The target is a (2Fe-2S) ferredoxin from Gammaproteobacteria.

Target sequence: MRQFYYSHHIFMCLNARTDGRRSCNGDGRAAELRQHAKERVDEWGLKKPGGVRVNQAGCLGRCSEGPCMVIYPEGVWYRYQTAEDIDEILFEHVMNGEPVTRLRLDDD

Starting nanobody, numbered sequentially along the chain: QVQLVESGGGLVQAEGSLRLSCLVSGDIYSPGTEGWYRQAPGKQREFVARIFNEAYIKYADSVRGRFTISKDNSKKTLYLQMGSLQPEDTAVYYCRLYNFKEYWGQGTQVTVSS

Co-folded model of the target and the binder:
Amino acid sequence: MRQFYYSHHIFMCLNARTDGRRSCNGDGRAAELRQHAKERVDEWGLKKPGGVRVNQAGCLGRCSEGPCMVIYPEGVWYRYQTAEDIDEILFEHVMNGEPVTRLRLDDD
Amino acid sequence: QVQLVESGGGLVQAEGSLRLSCLVSGDIYSPGTEGWYRQAPGKQREFVARIFNEAYIKYADSVRGRFTISKDNSKKTLYLQMGSLQPEDTAVYYCRLYNFKEYWGQGTQVTVSS
């Protein structure tokens, strides 16, 4: 396995538009769910080099399918709506190495 | 160097019970998910059970209600209590640790006679 600074690097779109077009964080939910993800990573002792990083990002280009995130190094995209969705993604993908099919966005 | 060593396999009659153990040794620098997989002759290795942080437990449908996974962190030992064993449970059982790297034991044979 190639060595990366973080074993998993998560980017969560927190773009919020004020012009009426759809955005990932238009109602503030994506920001709340990112905070939830950060708390889990911290609780699990993974907030460190070699662990897991949860970054906010501006528009990732998939707002019509949002709120969305992408996880590297695999490049897997997810749509999520609840804290339970976040927990499942973290537990299955990050902590068990198995992407969550029901929440996964198509690569096409 | 991380090592996983399974024990507790053997021959048992149908409806019997066994407890498998997996001793995890070596330098473990981050928390991880521990689990059991099995492989019957001529089949692909399949998931049986896994546990993370003593709170996140999952079972394959085929073993739910019959098998129980647990971890004793003070002994660095993962357990699989297998009850109501059937001939189709016959397989080599492997212990797995995933903490962004994947580690496997050498396996222990479980044979359930009819």

All structures and binding effects described here are inferred by computation, not measured.

In step 1, where p.Tyr56Trp + p.Lys58Arg is made in CDR2, the binder's predicted affinity climbs. Tyr56 rests against target Trp44 and Phe91, and the larger tryptophan extends that contact to target Arg40 and Asp87. Arg58 keeps the lysine's salt bridge to target Glu92 and also leans on Phe91. Broader coverage of this helical surface probably explains the gain, although neither mutation is tested alone. Both are carried forward.

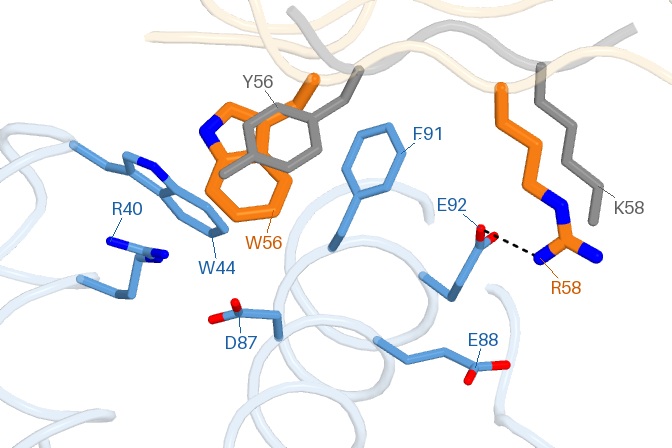
Mutations p.Tyr56Trp + p.Lys58Arg, with old side chains in gray, new ones in orange, and target Arg40, Trp44, Asp87, Phe91 and Glu92 in blue. The close-ups each come from a single predicted structure, whose polar contacts are dashed; some don't hold up in repeat predictions, and the text doesn't count them.

Swapped into the best design so far in step 2, p.Arg50Tyr + p.Ala55Arg + p.Trp56Phe impairs predicted binding. Tyr50 stays against target Phe91 and Asn96, but replaces the arginine's salt bridge to Glu92 with a hydrogen bond. The smaller Phe56 loses target Arg40 and Asp87, while binder position 55 makes no lasting contact with either side chain.

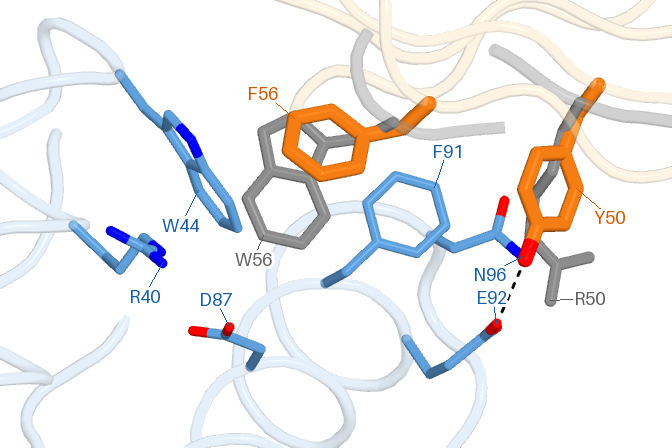
Mutations p.Arg50Tyr + p.Trp56Phe near target Arg40, Trp44, Phe91 and Glu92.

In step 3, p.Arg50Tyr + p.Trp56Phe appears unfavorable to modelled binding. The same salt bridge and packing disappear with binder Ala55 unchanged, so the setback does not require Arg55. The binder retains Arg50 and Trp56.

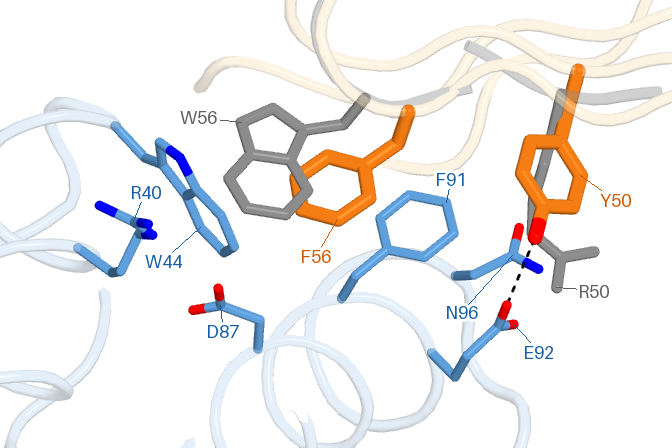
Mutations p.Arg50Tyr + p.Trp56Phe beside target Trp44, Asp87, Glu92 and Asn96.

Computationally, the step 4 binder carrying p.Gly32Tyr + p.Trp56Ala compares unfavorably with the best design so far. Gly32 only grazes target Met95, and tyrosine finds no stable partner there. Ala56 reaches only target Phe91, giving up Arg40, Trp44 and Asp87. A methyl group probably covers too little of this patch.

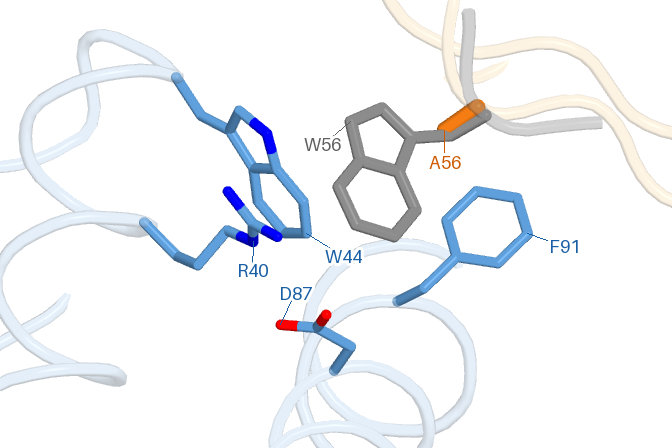
Mutation p.Trp56Ala with target Arg40, Trp44, Asp87 and Phe91.

Versus the best design so far, p.Tyr29Met + p.Thr33His + p.Tyr98Asp in step 5 is predicted to bind far worse. The variant cannot be placed reliably, so only the earlier contacts offer clues. Tyr29 brushes target Lys48, Thr33 hydrogen-bonds to the backbone of target Met95, and Tyr98 lies along target Met95, Asn96 and Gly97. Histidine may disrupt the hydrogen bond, while aspartate puts a charge where a ring had packed.

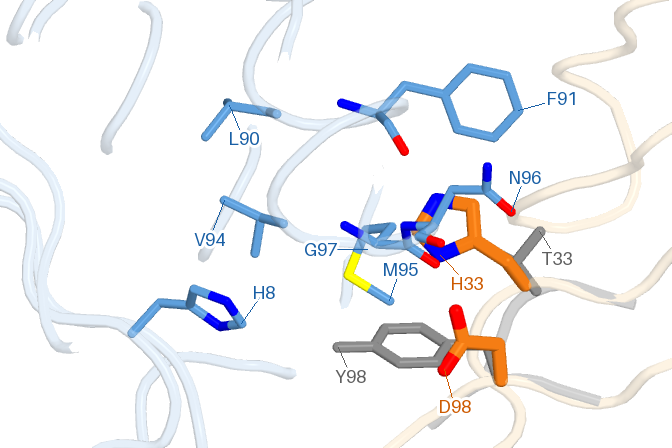
Mutations p.Thr33His + p.Tyr98Asp, overlaid on the earlier design's pose, near target Met95, Asn96 and Gly97.

With p.Arg50Trp + p.Trp56Tyr included in step 6, the binder is expected to fall far short of the best design so far. Its binding geometry is uncertain. Tryptophan cannot reproduce the Arg50 salt bridge to target Glu92, and position 56 reverts to the ring that covered less of the target at the start. Both could contribute.

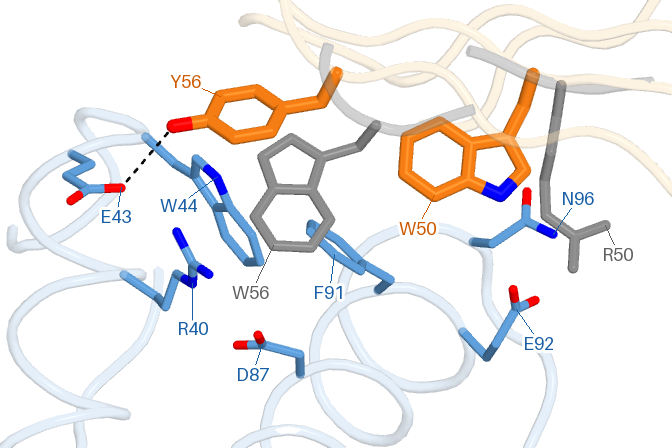
Mutations p.Arg50Trp + p.Trp56Tyr among target Arg40, Trp44, Phe91 and Glu92.

When p.Phe52Leu + p.Trp56Phe is introduced in step 7, predicted affinity rises. Leu52 preserves the packing against target Trp44, Phe91 and Met95, so this hydrophobic contact does not need an aromatic side chain. Phe56 keeps the tryptophan's partners, including target Arg40 and Asp87, which it misses in steps 2 and 3. The smaller leucine may let the ring settle differently, but the unchanged contacts do not explain the gain. This becomes the best design so far.

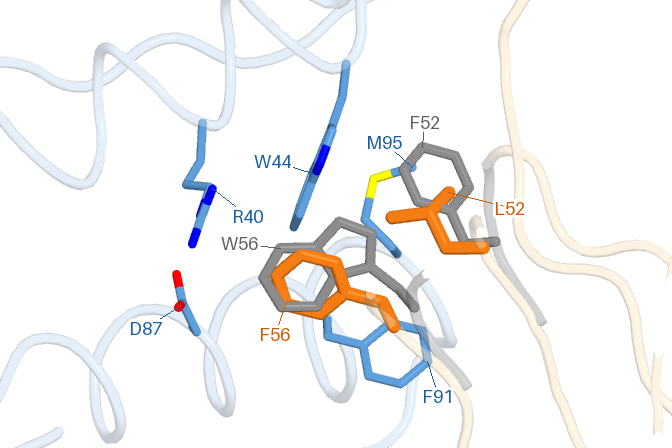
Mutations p.Phe52Leu + p.Trp56Phe with target Arg40, Trp44, Asp87, Phe91 and Met95.

Placed in that design in step 8, p.Thr33Val + p.Arg50Tyr severely impairs computed binding, and no dependable complex emerges. Valine resembles threonine in shape but lacks its hydroxyl, which probably costs the hydrogen bond to the target Met95 backbone. Tyrosine also removes a positive charge facing target Glu92.

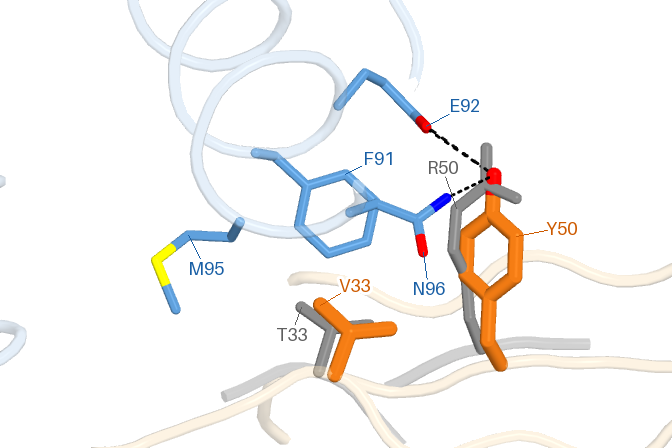
Mutations p.Thr33Val + p.Arg50Tyr near target Phe91, Glu92, Met95 and Asn96.

In step 9, p.Arg50Tyr + p.Ala55Arg seems highly unfavorable to predicted binding. The new contacts are unresolved. Because Ala55 has no regular partner on the target, loss of the Arg50 salt bridge is the more obvious suspect, although an effect of Arg55 cannot be excluded.

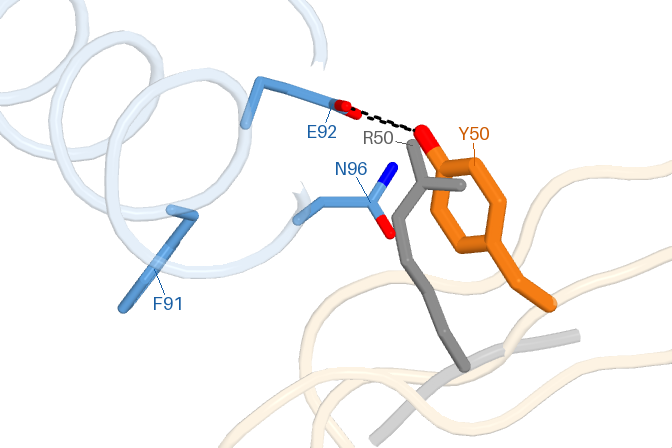
Mutation p.Arg50Tyr beside target Phe91, Glu92 and Asn96.

By computation, the step 10 binder carrying p.Ser30Gly + p.Arg50Tyr compares very poorly with the best design so far, and its orientation is unclear. Ser30 only skims target Gly50, so little direct contact is at stake there. Glycine may instead loosen CDR1, compounding the loss of the Arg50 charge.

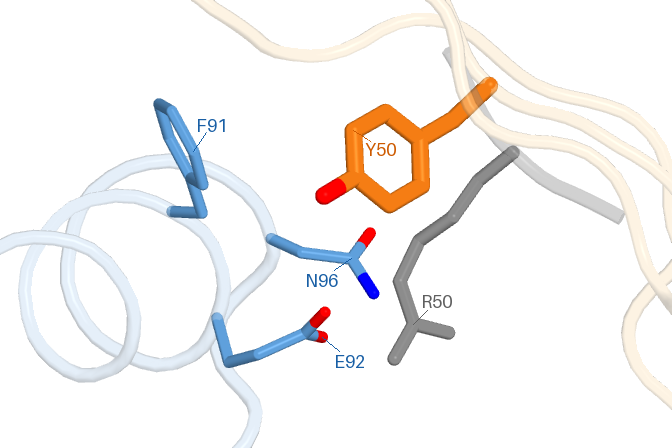
Target Phe91, Glu92 and Asn96 around binder mutation p.Arg50Tyr.

Relative to the best design so far, p.Tyr29Asp + p.Thr33Val + p.Arg50Tyr in step 11 is modelled to bind much worse, without a trustworthy placement. As in step 8, the Thr33 hydroxyl and Arg50 charge are both gone. Adding an aspartate at binder position 29, near target Lys48, does not rescue the combination.

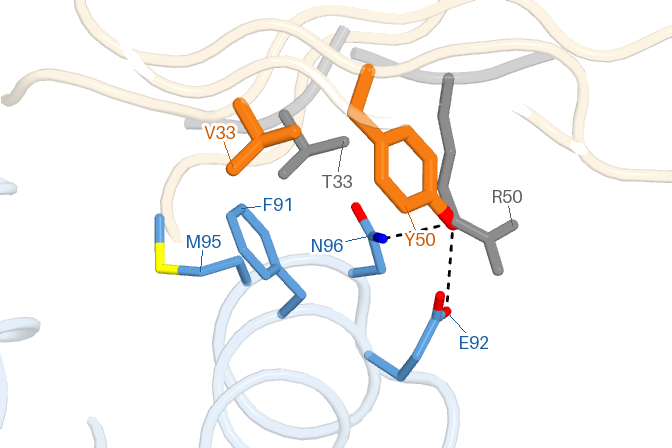
Mutations p.Thr33Val + p.Arg50Tyr with target Glu92, Met95 and Asn96.

With p.Arg50Tyr + p.Asn99Gln in step 12, the binder is expected to underperform the best design so far by a wide margin. Tyr50 sits against target Phe91, Glu92 and Asn96 and hydrogen-bonds to Glu92 and Asn96. Binder position 99 has no persistent contact before or after. The hydrogen bonds may not compensate for the salt bridge here, though the contacts leave the size of the drop unexplained.

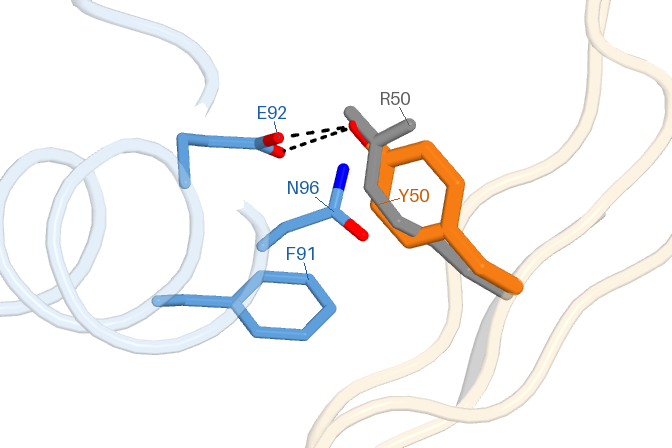
Mutation p.Arg50Tyr shown with target Phe91, Glu92 and Asn96.

Where p.Thr33Val + p.Ala55Arg + p.Phe100Gly is made in step 13, predicted affinity falls steeply and the complex is poorly defined. Phe100 in CDR3 nestles among target Ser7, His8, Leu46 and Val94, and glycine has no side chain to fill that space. This probably adds to the cost of removing the Thr33 hydroxyl.

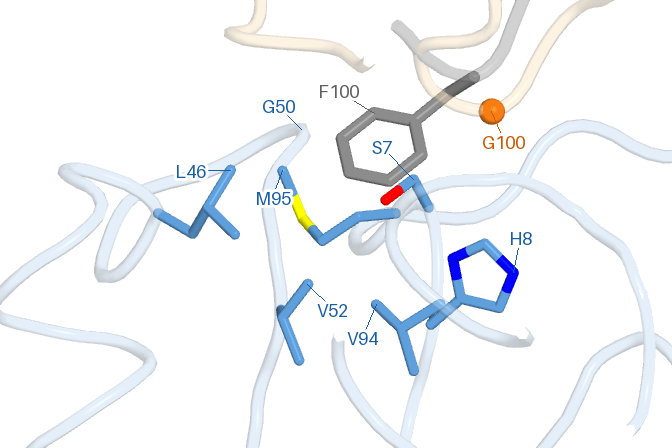
Mutation p.Phe100Gly among target Ser7, His8, Leu46 and Val94.

Introduced in step 14, p.Gly32Tyr + p.Phe56Ile + p.Tyr98His greatly weakens modelled binding, leaving no reliable view of the new contacts. Branched isoleucine may fit target Trp44 and Phe91 less well than a flat ring, and histidine offers less surface to target Met95, Asn96 and Gly97. Tyr32 could also crowd CDR1. The step 7 design remains the best so far.

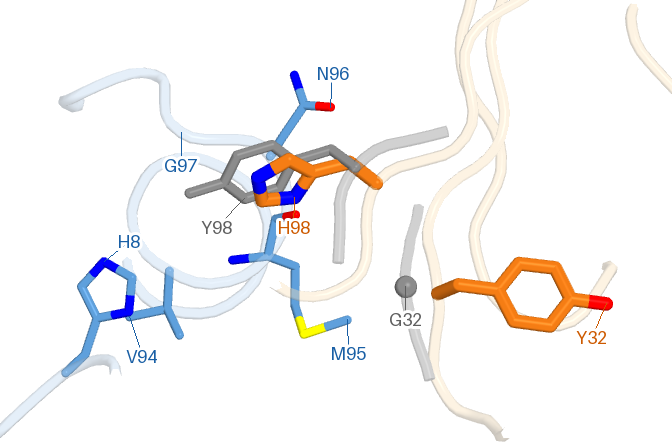
Mutations p.Gly32Tyr + p.Tyr98His near target Met95, Asn96 and Gly97.

In step 15, p.Tyr29Asp + p.Glu34Met + p.Arg50Tyr appears favorable to predicted binding. Asp29, like tyrosine, only brushes target Lys48, and neither Glu34 nor Met34 holds a target contact. Tyr50 lies against target Phe91, Glu92 and Asn96, with a hydrogen bond to Glu92 replacing the salt bridge. These contacts do not account for the gain.

Asp29 and Tyr50 also occur in step 11, from which this variant differs by keeping Thr33 and gaining Met34. One possibility is that binder Glu34 needs Arg50 to balance its charge, and that a neutral methionine removes this need. No variant isolates that effect, and all three mutations are carried forward.

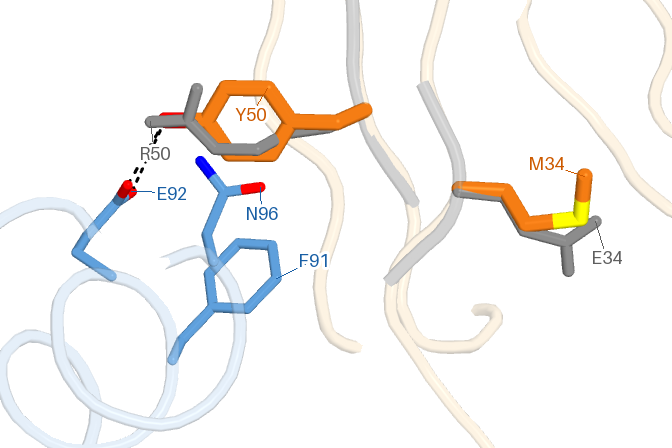
Mutations p.Glu34Met + p.Arg50Tyr with target Phe91, Glu92 and Asn96.

Computationally, the step 16 binder carrying p.Tyr50Trp + p.Phe56Ile + p.Phe100Tyr binds far less favorably than the best design so far and cannot be positioned with confidence. Trp50 lacks the hydroxyl available to target Glu92, and Ile56 removes the ring beside target Trp44. Tyr100 adds a polar group that may sit poorly near target Leu46, Val94 and Met95. None is retained.

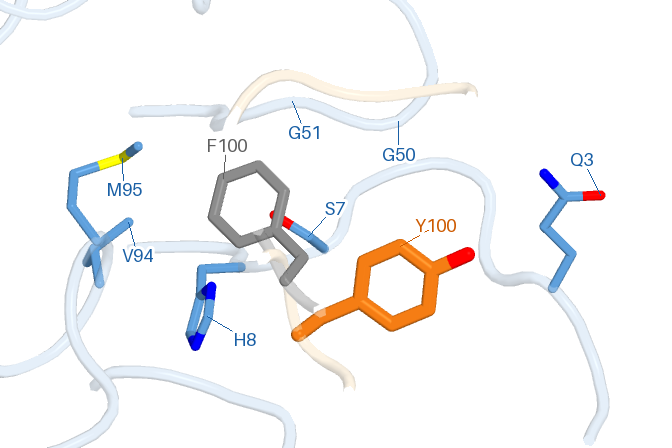
Mutation p.Phe100Tyr near target Ser7, His8, Val94 and Met95.

The best design overall comes from step 15 and carries p.Tyr29Asp + p.Glu34Met + p.Arg50Tyr + p.Phe52Leu + p.Tyr56Phe + p.Lys58Arg. It is predicted to bind far better than the starting nanobody, with moderate confidence in the modelled interface.

Final sequence: QVQLVESGGGLVQAEGSLRLSCLVSGDIDSPGTMGWYRQAPGKQREFVAYILNEAFIRYADSVRGRFTISKDNSKKTLYLQMGSLQPEDTAVYYCRLYNFKEYWGQGTQVTVSS

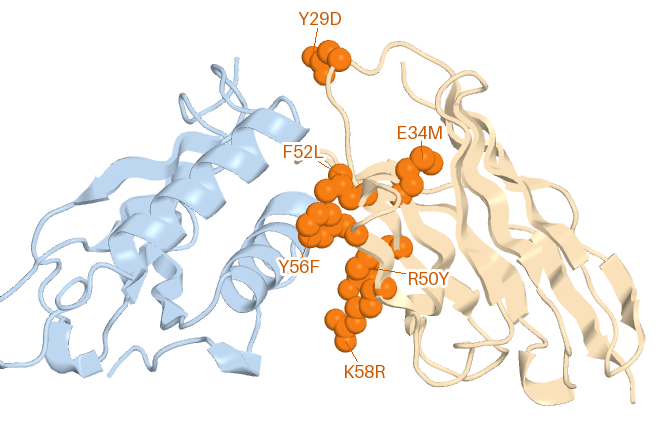
The final complex, with the target in pale blue, the binder in pale orange and side chains that differ from the start as orange spheres.

The predictions favor a binder whose CDR2 covers target Trp44, Phe91 and Met95 with hydrophobic side chains, best served here by Leu52 together with aromatic Phe56. Target Glu92 is matched by positively charged Arg58 and a polar partner at binder position 50. Arginine is the safer choice there, since tyrosine features in a gain only when Asp29 and Met34 both accompany it. The predictions also favor keeping the binder's original anchors: Thr33 and Arg96 for hydrogen bonds to target Met95 and Asn96 respectively, Tyr98 along target Met95 to Gly97, and Phe100 against target Leu46 and Val94.

They disfavor tryptophan at binder position 50, alanine or isoleucine at 56, tyrosine at 32, and the tested replacements of Thr33, Tyr98 and Phe100. Each of these appears only in combination, so its individual cost remains uncertain.